User: How does this antibody Fv sit on its target, prophage pi2 protein 07 from Sporolactobacillus?

Target: MENVQIILNEKFLQAEVQKLIRAEMVWWHMDDLRAKTGKSQNWLKDNILYQPRFRKELETFTHFPESQGDKWCFIADKMEQFLKLHFRDIFVQEECKVRRLG

Starting design: VH: EVQLVQSGGGLVKPGGSLRLSCAASGITLSDSMISWVRQAPGKGLEWVSVIQMSGKTYYADSVKGRFTISRDNSKNTLYLQMNSLRAEDTAVYYCARYSYGYRGSMAIDYWGQGTLVTVSS VL: DIQMTQSPSSLSASVGDRVTITCRASQSIYNSLNWYQQKPGKAPKLLIYAASRLQSGVPSRFSGSGSETEFTLTISSLHPDDFATYYCQQVYNSSSKTFGQGTKVEIK

Co-folded model of the target and the binder:
Amino acid sequence: MENVQIILNEKFLQAEVQKLIRAEMVWWHMDDLRAKTGKSQNWLKDNILYQPRFRKELETFTHFPESQGDKWCFIADKMEQFLKLHFRDIFVQEECKVRRLG
Amino acid sequence: EVQLVQSGGGLVKPGGSLRLSCAASGITLSDSMISWVRQAPGKGLEWVSVIQMSGKTYYADSVKGRFTISRDNSKNTLYLQMNSLRAEDTAVYYCARYSYGYRGSMAIDYWGQGTLVTVSS
Amino acid sequence: DIQMTQSPSSLSASVGDRVTITCRASQSIYNSLNWYQQKPGKAPKLLIYAASRLQSGVPSRFSGSGSETEFTLTISSLHPDDFATYYCQQVYNSSSKTFGQGTKVEIK
């Protein structure tokens, strides 16, 4: 009668430890970026990865696929810093800029 | 082999409507941005509209509110619905597929054959 | 919108001539500029992307240079096949992909 709570706590801790190990990854792939942002691959491509205004910065830590079978690769901590720094810029489209008055 | 085969042009009176089609083979349309680009007789290229991979759309001011770009993924076909047509919409219309290259740069690497739309009383 | 202004609007040249066409953007577009060639009755063909990168299958006599607001397409030695109209296109703006007005290269 006394052991159910212990079993649940152990499995929970194992899951949390696996999350922490994943958080220390040096490189991310597209699936990691999707998991970290909650966005689809096409959303990420349209709004971040192929946005020309970000390209100069992204080039410093992103591998863009260049042939069939080639995969996206990101330096994990730099992509995380980029996402935090540019959060508002990512959601502000070029067509949402200042309206012309007069 | 990548091909963009266009259809749906013709002669139409001002205020009328027309739908252009662009059927793709050798590529999946939802994997890239696709534009409509038009060229009036004897004039230069004018960008008209784009649909992004996620389905988001943008339009040139000259056609906004009158034209609708759409994509049917099951038929691998791009459409341009043109309403409230005007004489200045008379042009050859191209569908144009963007590819991504060196460090995420983009350019149109494939064009359809062009479809003439004539708007005349 | 980003306006693209090409110059000249037309030029006459002989086979073997060096030809230079310029394209100016109304704001900085980094290197997000492409060059296309179009012959009468045909769809355009990509020549140069990312301002200076030669498309596969395009002859090396074509070259592109420039960045930010000023861009140049150069044909080092004009061939008979190069008599055509040339367009620049900016792809910097996600909400529009505007073209220059074109430069027609004619035989002298």

Expert: All structures and outcomes here come from computational prediction and scoring of the interface, with nothing measured. Numbering is sequential along each chain.

Heavy-chain CDR-H2 lies against target N42, K45, D46 and Y50, while CDR-H3 reaches target Y50, R55 and E59. Light-chain CDR-L1 also meets target R55, and CDR-L3 covers target P52, R53, E94 and E95. This design is the initial baseline.

User: What does light-chain S94R do?

Expert: Predicted binding is about the same. This CDR-L3 position trades a backbone hydrogen bond to target E94 for a hydrogen bond to target N47 and contact with Q51. Repulsion from nearby target R53 may offset those gains.

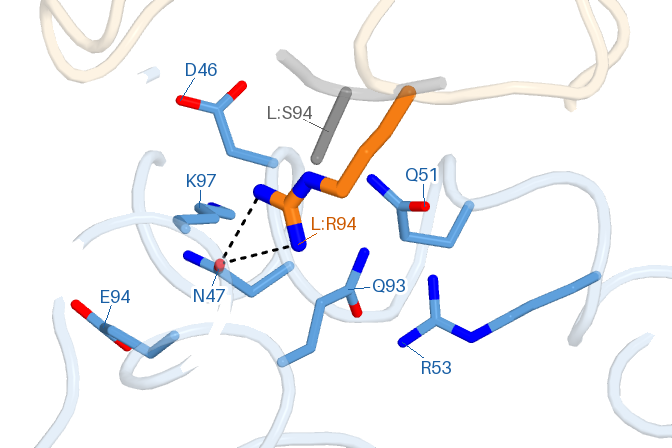
Light-chain S94R near target N47, Q51, R53 and E94, with the old side chain gray, the new one orange and target residues blue. Only one of the repeated predictions is pictured each time, with dashes for its possible hydrogen bonds; a bond that most other predictions lack is treated as absent in the text.

User: And heavy-chain Y58K, in CDR-H2?

Expert: That candidate scores about level with the baseline. Tyrosine hydrogen-bonds to target Q93 and rests against E95, whereas lysine finds no lasting partner, suggesting those contacts contribute little.

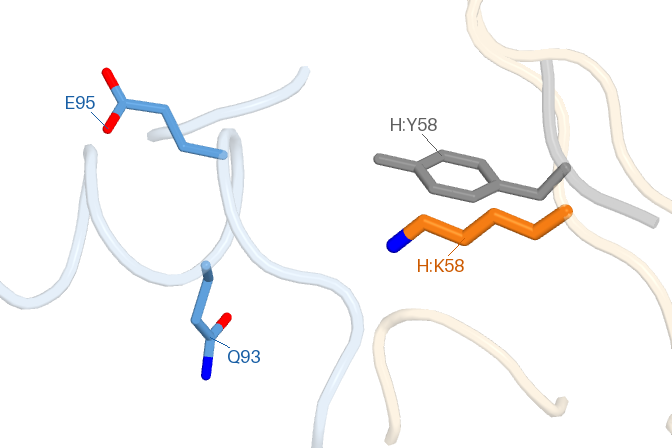
Heavy-chain Y58K with target Q93 and E95.

User: How does heavy-chain R103K fare?

Expert: There is little predicted change. Lysine keeps this CDR-H3 residue's backbone hydrogen bond to target R55 and contact with E59, though the E59 salt bridge goes. Retaining a positive charge may be enough.

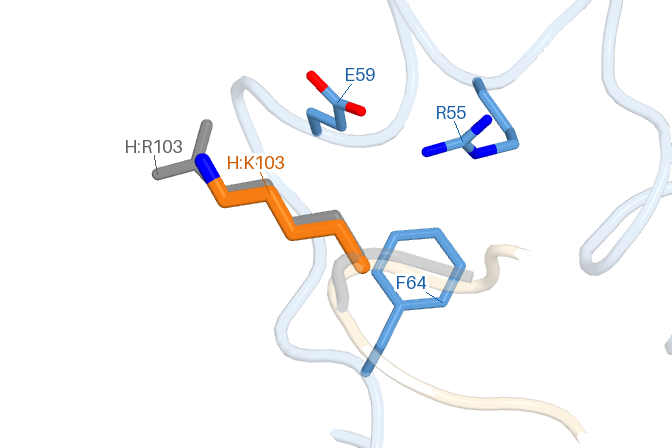
Heavy-chain R103K with target R55, E59 and F64.

User: What about reversing a charge with heavy-chain K56D?

Expert: It roughly ties the baseline. The CDR-H2 lysine only grazes target Q93, while aspartate forms a salt bridge with target K97 and touches R99. The pose shifts too, and the added contacts don't explain the flat result.

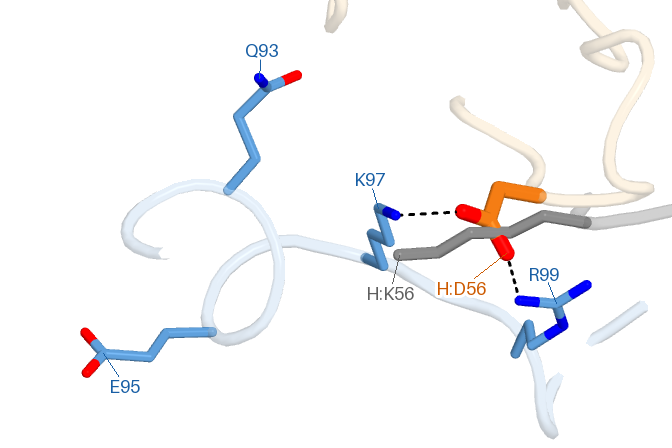
Heavy-chain K56D with target Q93, K97 and R99.

User: What happens with heavy-chain Y58W?

Expert: Predicted binding holds steady. Like lysine, tryptophan gives up the contacts with target Q93 and E95, again implying that they are dispensable.

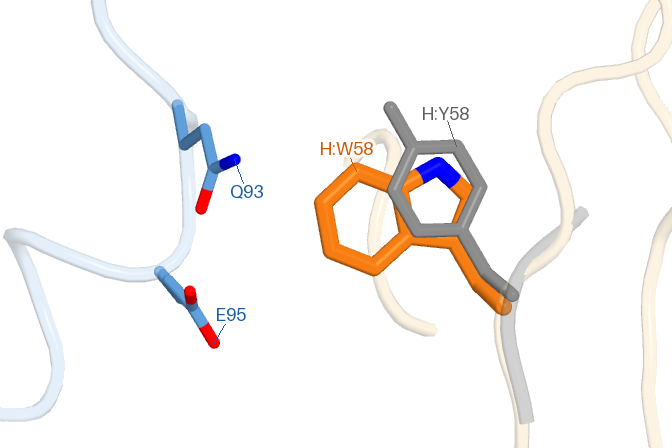
Heavy-chain Y58W beside target Q93 and E95.

User: And heavy-chain G104A, in CDR-H3?

Expert: This mutation is predicted to diminish binding. Glycine only skims target Y50, R55 and F64; alanine presses against both rings and makes a backbone hydrogen bond to R55. Those contacts don't account for the loss, though the loop may need glycine's flexibility or small size.

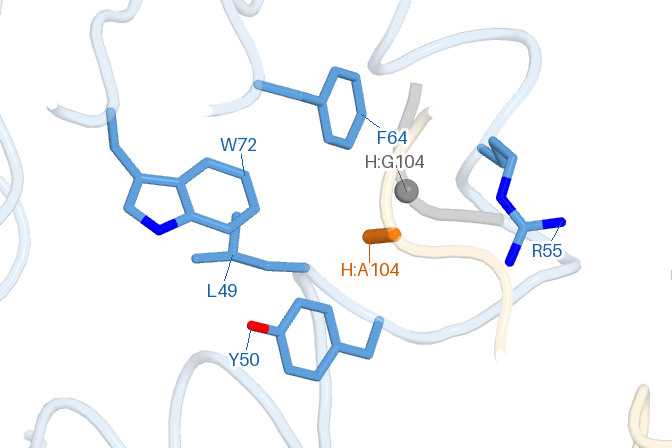
Heavy-chain G104A among target Y50, R55 and F64.

User: What does heavy-chain S30D do?

Expert: It scores much like the baseline. Serine and aspartate alike just brush target N42 from CDR-H1, so the new charge has no evident partner.

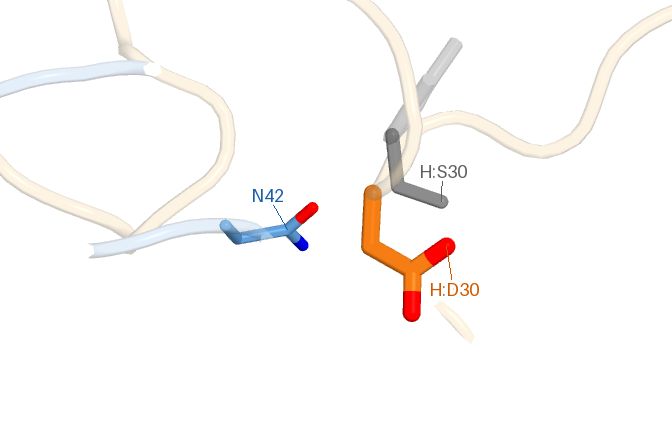
Heavy-chain S30D near target N42.

User: How about heavy-chain S54L?

Expert: The prediction hardly moves. Leucine loses the CDR-H2 serine's side-chain hydrogen bond to target D46, keeps the backbone one and adds contact with target W43. Nonpolar contact may make up for the lost bond.

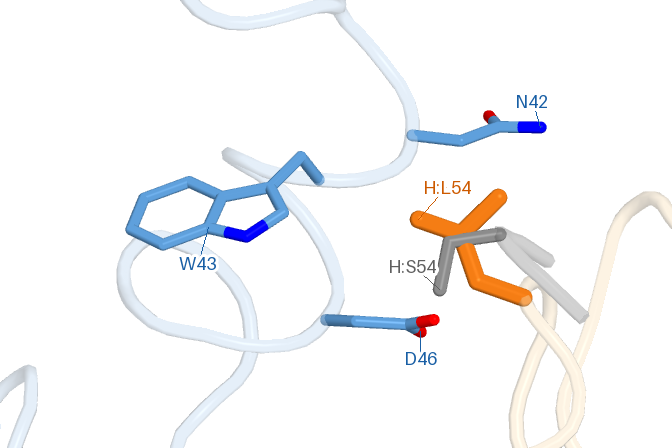
Heavy-chain S54L with target N42, W43 and D46.

User: And light-chain S32Y, in CDR-L1?

Expert: Predicted binding is stronger, and this candidate becomes the baseline. Tyrosine hydrogen-bonds to target R55 as serine does, but also lies against R55 and P52. Aromatic rings pair well with proline and arginine, which plausibly explains the gain. Contacts also rearrange elsewhere: heavy-chain S30 and D31 gain hydrogen bonds to target N42, while heavy-chain R103 loses its backbone bond to target R55.

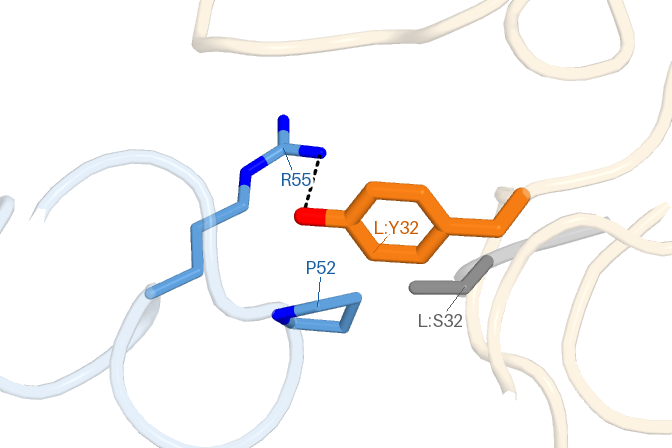
Light-chain S32Y with target P52 and R55.

User: On that baseline, what does heavy-chain Q52S do?

Expert: It leaves predicted binding essentially unchanged. Glutamine leans on target D46, and serine hydrogen-bonds to it instead. Neighbouring heavy-chain M53 loses its backbone bond to the same aspartate, so the changes may cancel.

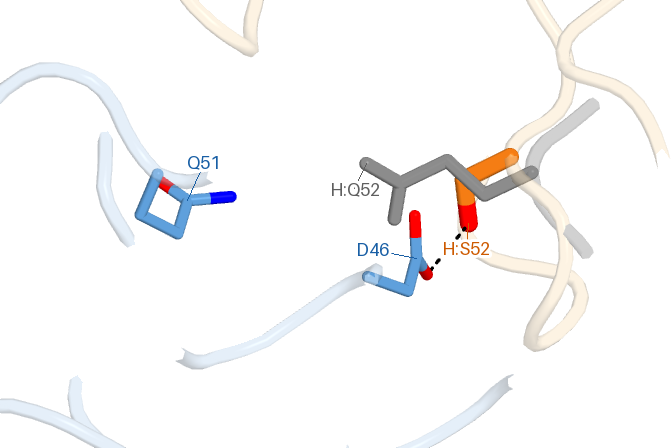
Heavy-chain Q52S with target D46 and Q51.

User: What about light-chain N93K?

Expert: The candidate scores about the same. The CDR-L3 asparagine scarcely reaches target E94, and lysine ends up near the similarly charged target K97, with no apparent penalty.

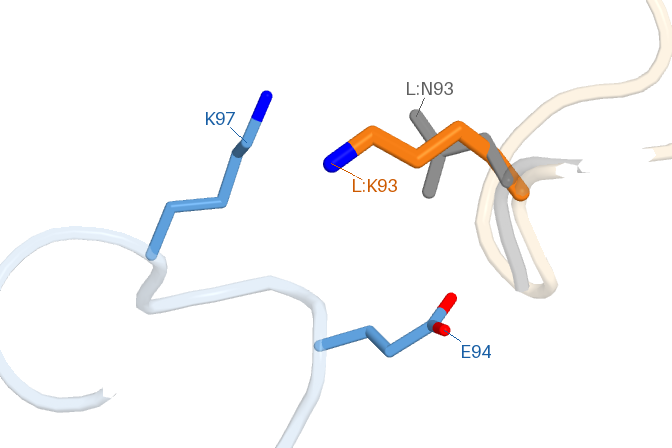
Light-chain N93K near target E94 and K97.

User: And next door, light-chain Y92W?

Expert: Predicted binding stays similar. Either ring sits against target P52, and tryptophan's extra reach to target R53 brings no clear benefit.

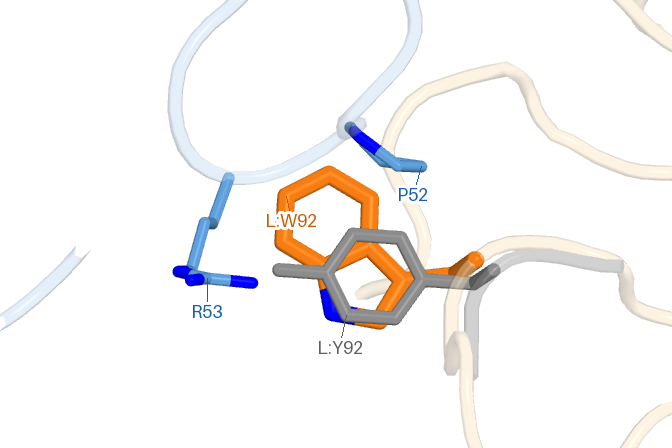
Light-chain Y92W with target P52 and R53.

User: How does heavy-chain Y100D fare?

Expert: It is predicted to boost binding, and joins light-chain S32Y in the baseline. The CDR-H3 tyrosine simply rests against target Y50. Aspartate keeps that contact, hydrogen-bonds to the same residue and forms a salt bridge with target K45, so this patch seems to suit an acid better than a ring. Heavy-chain M53 and M106 also close in on target Y50, although light-chain Y32 no longer lies along target R55.

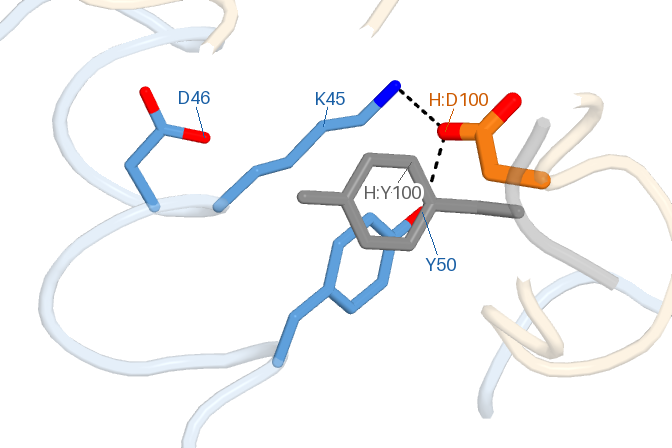
Heavy-chain Y100D with target K45, D46 and Y50.

User: What happens with heavy-chain R103Q?

Expert: Predicted binding is far weaker. In this baseline, arginine forms salt bridges with target E59 and E66 and touches F64. Glutamine retains the backbone hydrogen bonds to target R55 and P65 but loses both bridges and the F64 contact, and the pose shifts. Since lysine is tolerated in the starting design, positive charge near these glutamates is probably what matters.

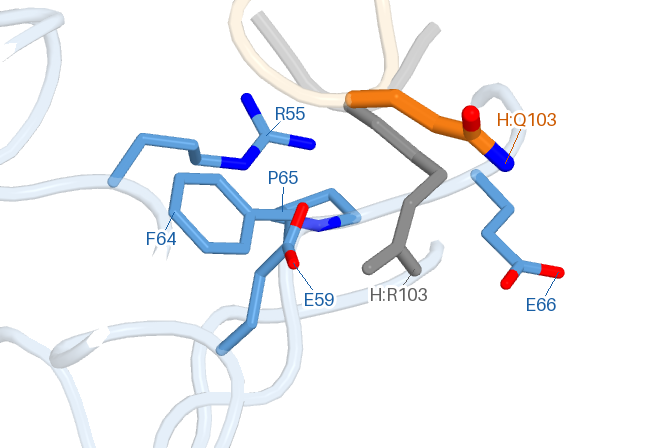
Heavy-chain R103Q with target R55, E59, F64, P65 and E66.

User: And light-chain S94T?

Expert: It scores on a par with the baseline. Serine here hydrogen-bonds to target Q51 and touches E94, while threonine makes only glancing contact with target Q51 and P52. With arginine also neutral, this position looks permissive.

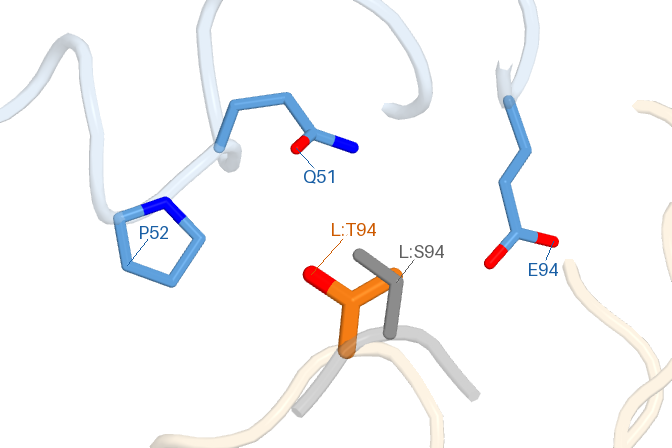
Light-chain S94T with target Q51, P52 and E94.

User: What does heavy-chain Y102D do?

Expert: Predicted binding is little altered. Aspartate largely gives up the CDR-H3 tyrosine's contact with target E66, and heavy-chain R103 loses both salt bridges. The contacts don't explain why this is tolerated, which cautions against crediting arginine's value to those bridges alone.

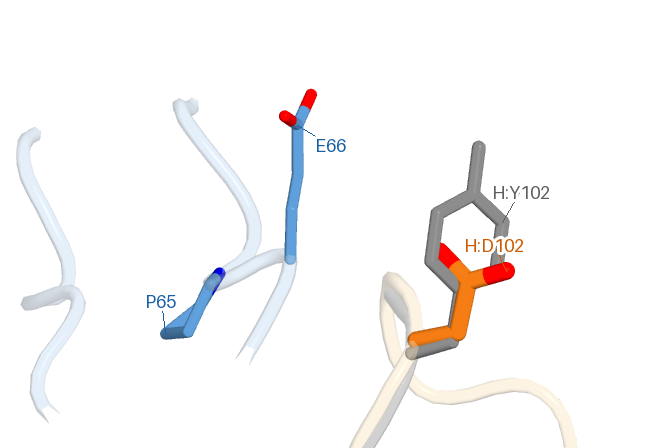
Heavy-chain Y102D near target P65 and E66.

User: How about light-chain Y92D?

Expert: This candidate scores far below the baseline. Aspartate hardly reaches target P52, where the ring sat. The pose shifts, breaking the salt bridge from heavy-chain D100 to target K45 and the hydrogen bond from light-chain S94 to target Q51. As tryptophan is tolerated, an aromatic ring here likely helps hold the antibody in position.

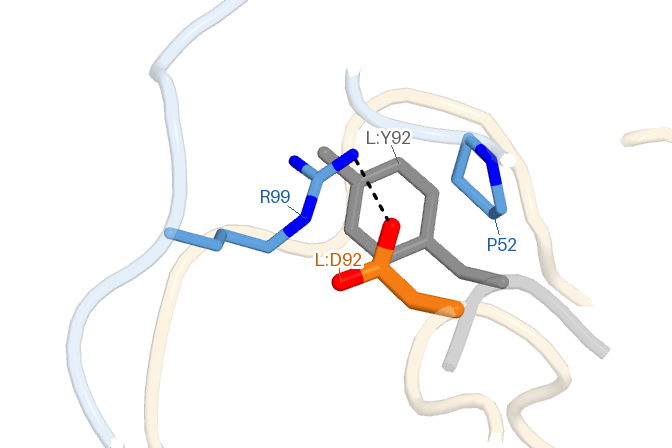
Light-chain Y92D with target P52 and R99.

User: And light-chain N31D?

Expert: It scores above the baseline and is kept. The CDR-L1 asparagine, which hydrogen-bonds to target R55 in the starting design, has no stable contact in the baseline. Aspartate, similar in size but negative, forms a salt bridge with that arginine, the likely source of the gain. Heavy-chain R103 also settles against target R55 and E59.

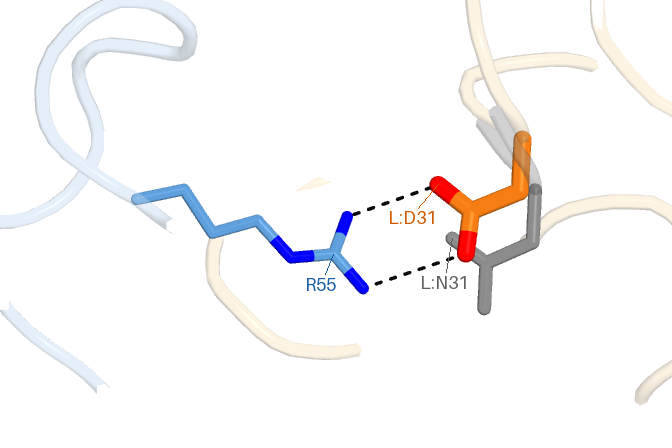
Light-chain N31D with target R55.

User: Which design is best overall?

Expert: The one carrying light-chain S32Y + heavy-chain Y100D + light-chain N31D. Its predicted binding is far stronger than the starting design's, with moderate confidence in the modelled interface.

Final design: VH: EVQLVQSGGGLVKPGGSLRLSCAASGITLSDSMISWVRQAPGKGLEWVSVIQMSGKTYYADSVKGRFTISRDNSKNTLYLQMNSLRAEDTAVYYCARYSDGYRGSMAIDYWGQGTLVTVSS VL: DIQMTQSPSSLSASVGDRVTITCRASQSIYDYLNWYQQKPGKAPKLLIYAASRLQSGVPSRFSGSGSETEFTLTISSLHPDDFATYYCQQVYNSSSKTFGQGTKVEIK

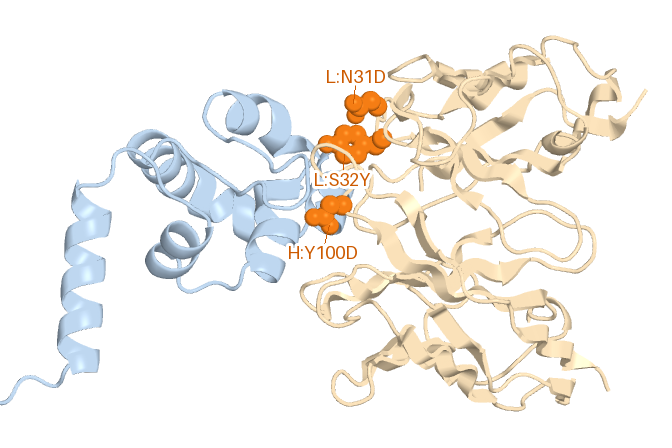
The whole final complex, with the target pale blue, the binder pale orange and side chains that differ from the start as orange spheres.

User: So what does this target want from a binder?

Expert: The predictions favor short acidic side chains facing its basic residues: heavy-chain D100 at target K45 and Y50, and light-chain D31 at target R55. They favor aromatic rings around target P52, with tyrosine at light-chain 32 and tyrosine or tryptophan at light-chain 92. They also favor a positive side chain at heavy-chain 103, near target E59 and E66. Heavy-chain M53 spans target N42, K45, D46 and Y50, though no mutation tests its importance.

Changes toward target Q93 through R99 make little predicted difference, even when they add a salt bridge. The things to avoid are neutralizing heavy-chain R103, exchanging the ring at light-chain 92 for a small acid, and enlarging heavy-chain G104, even to alanine.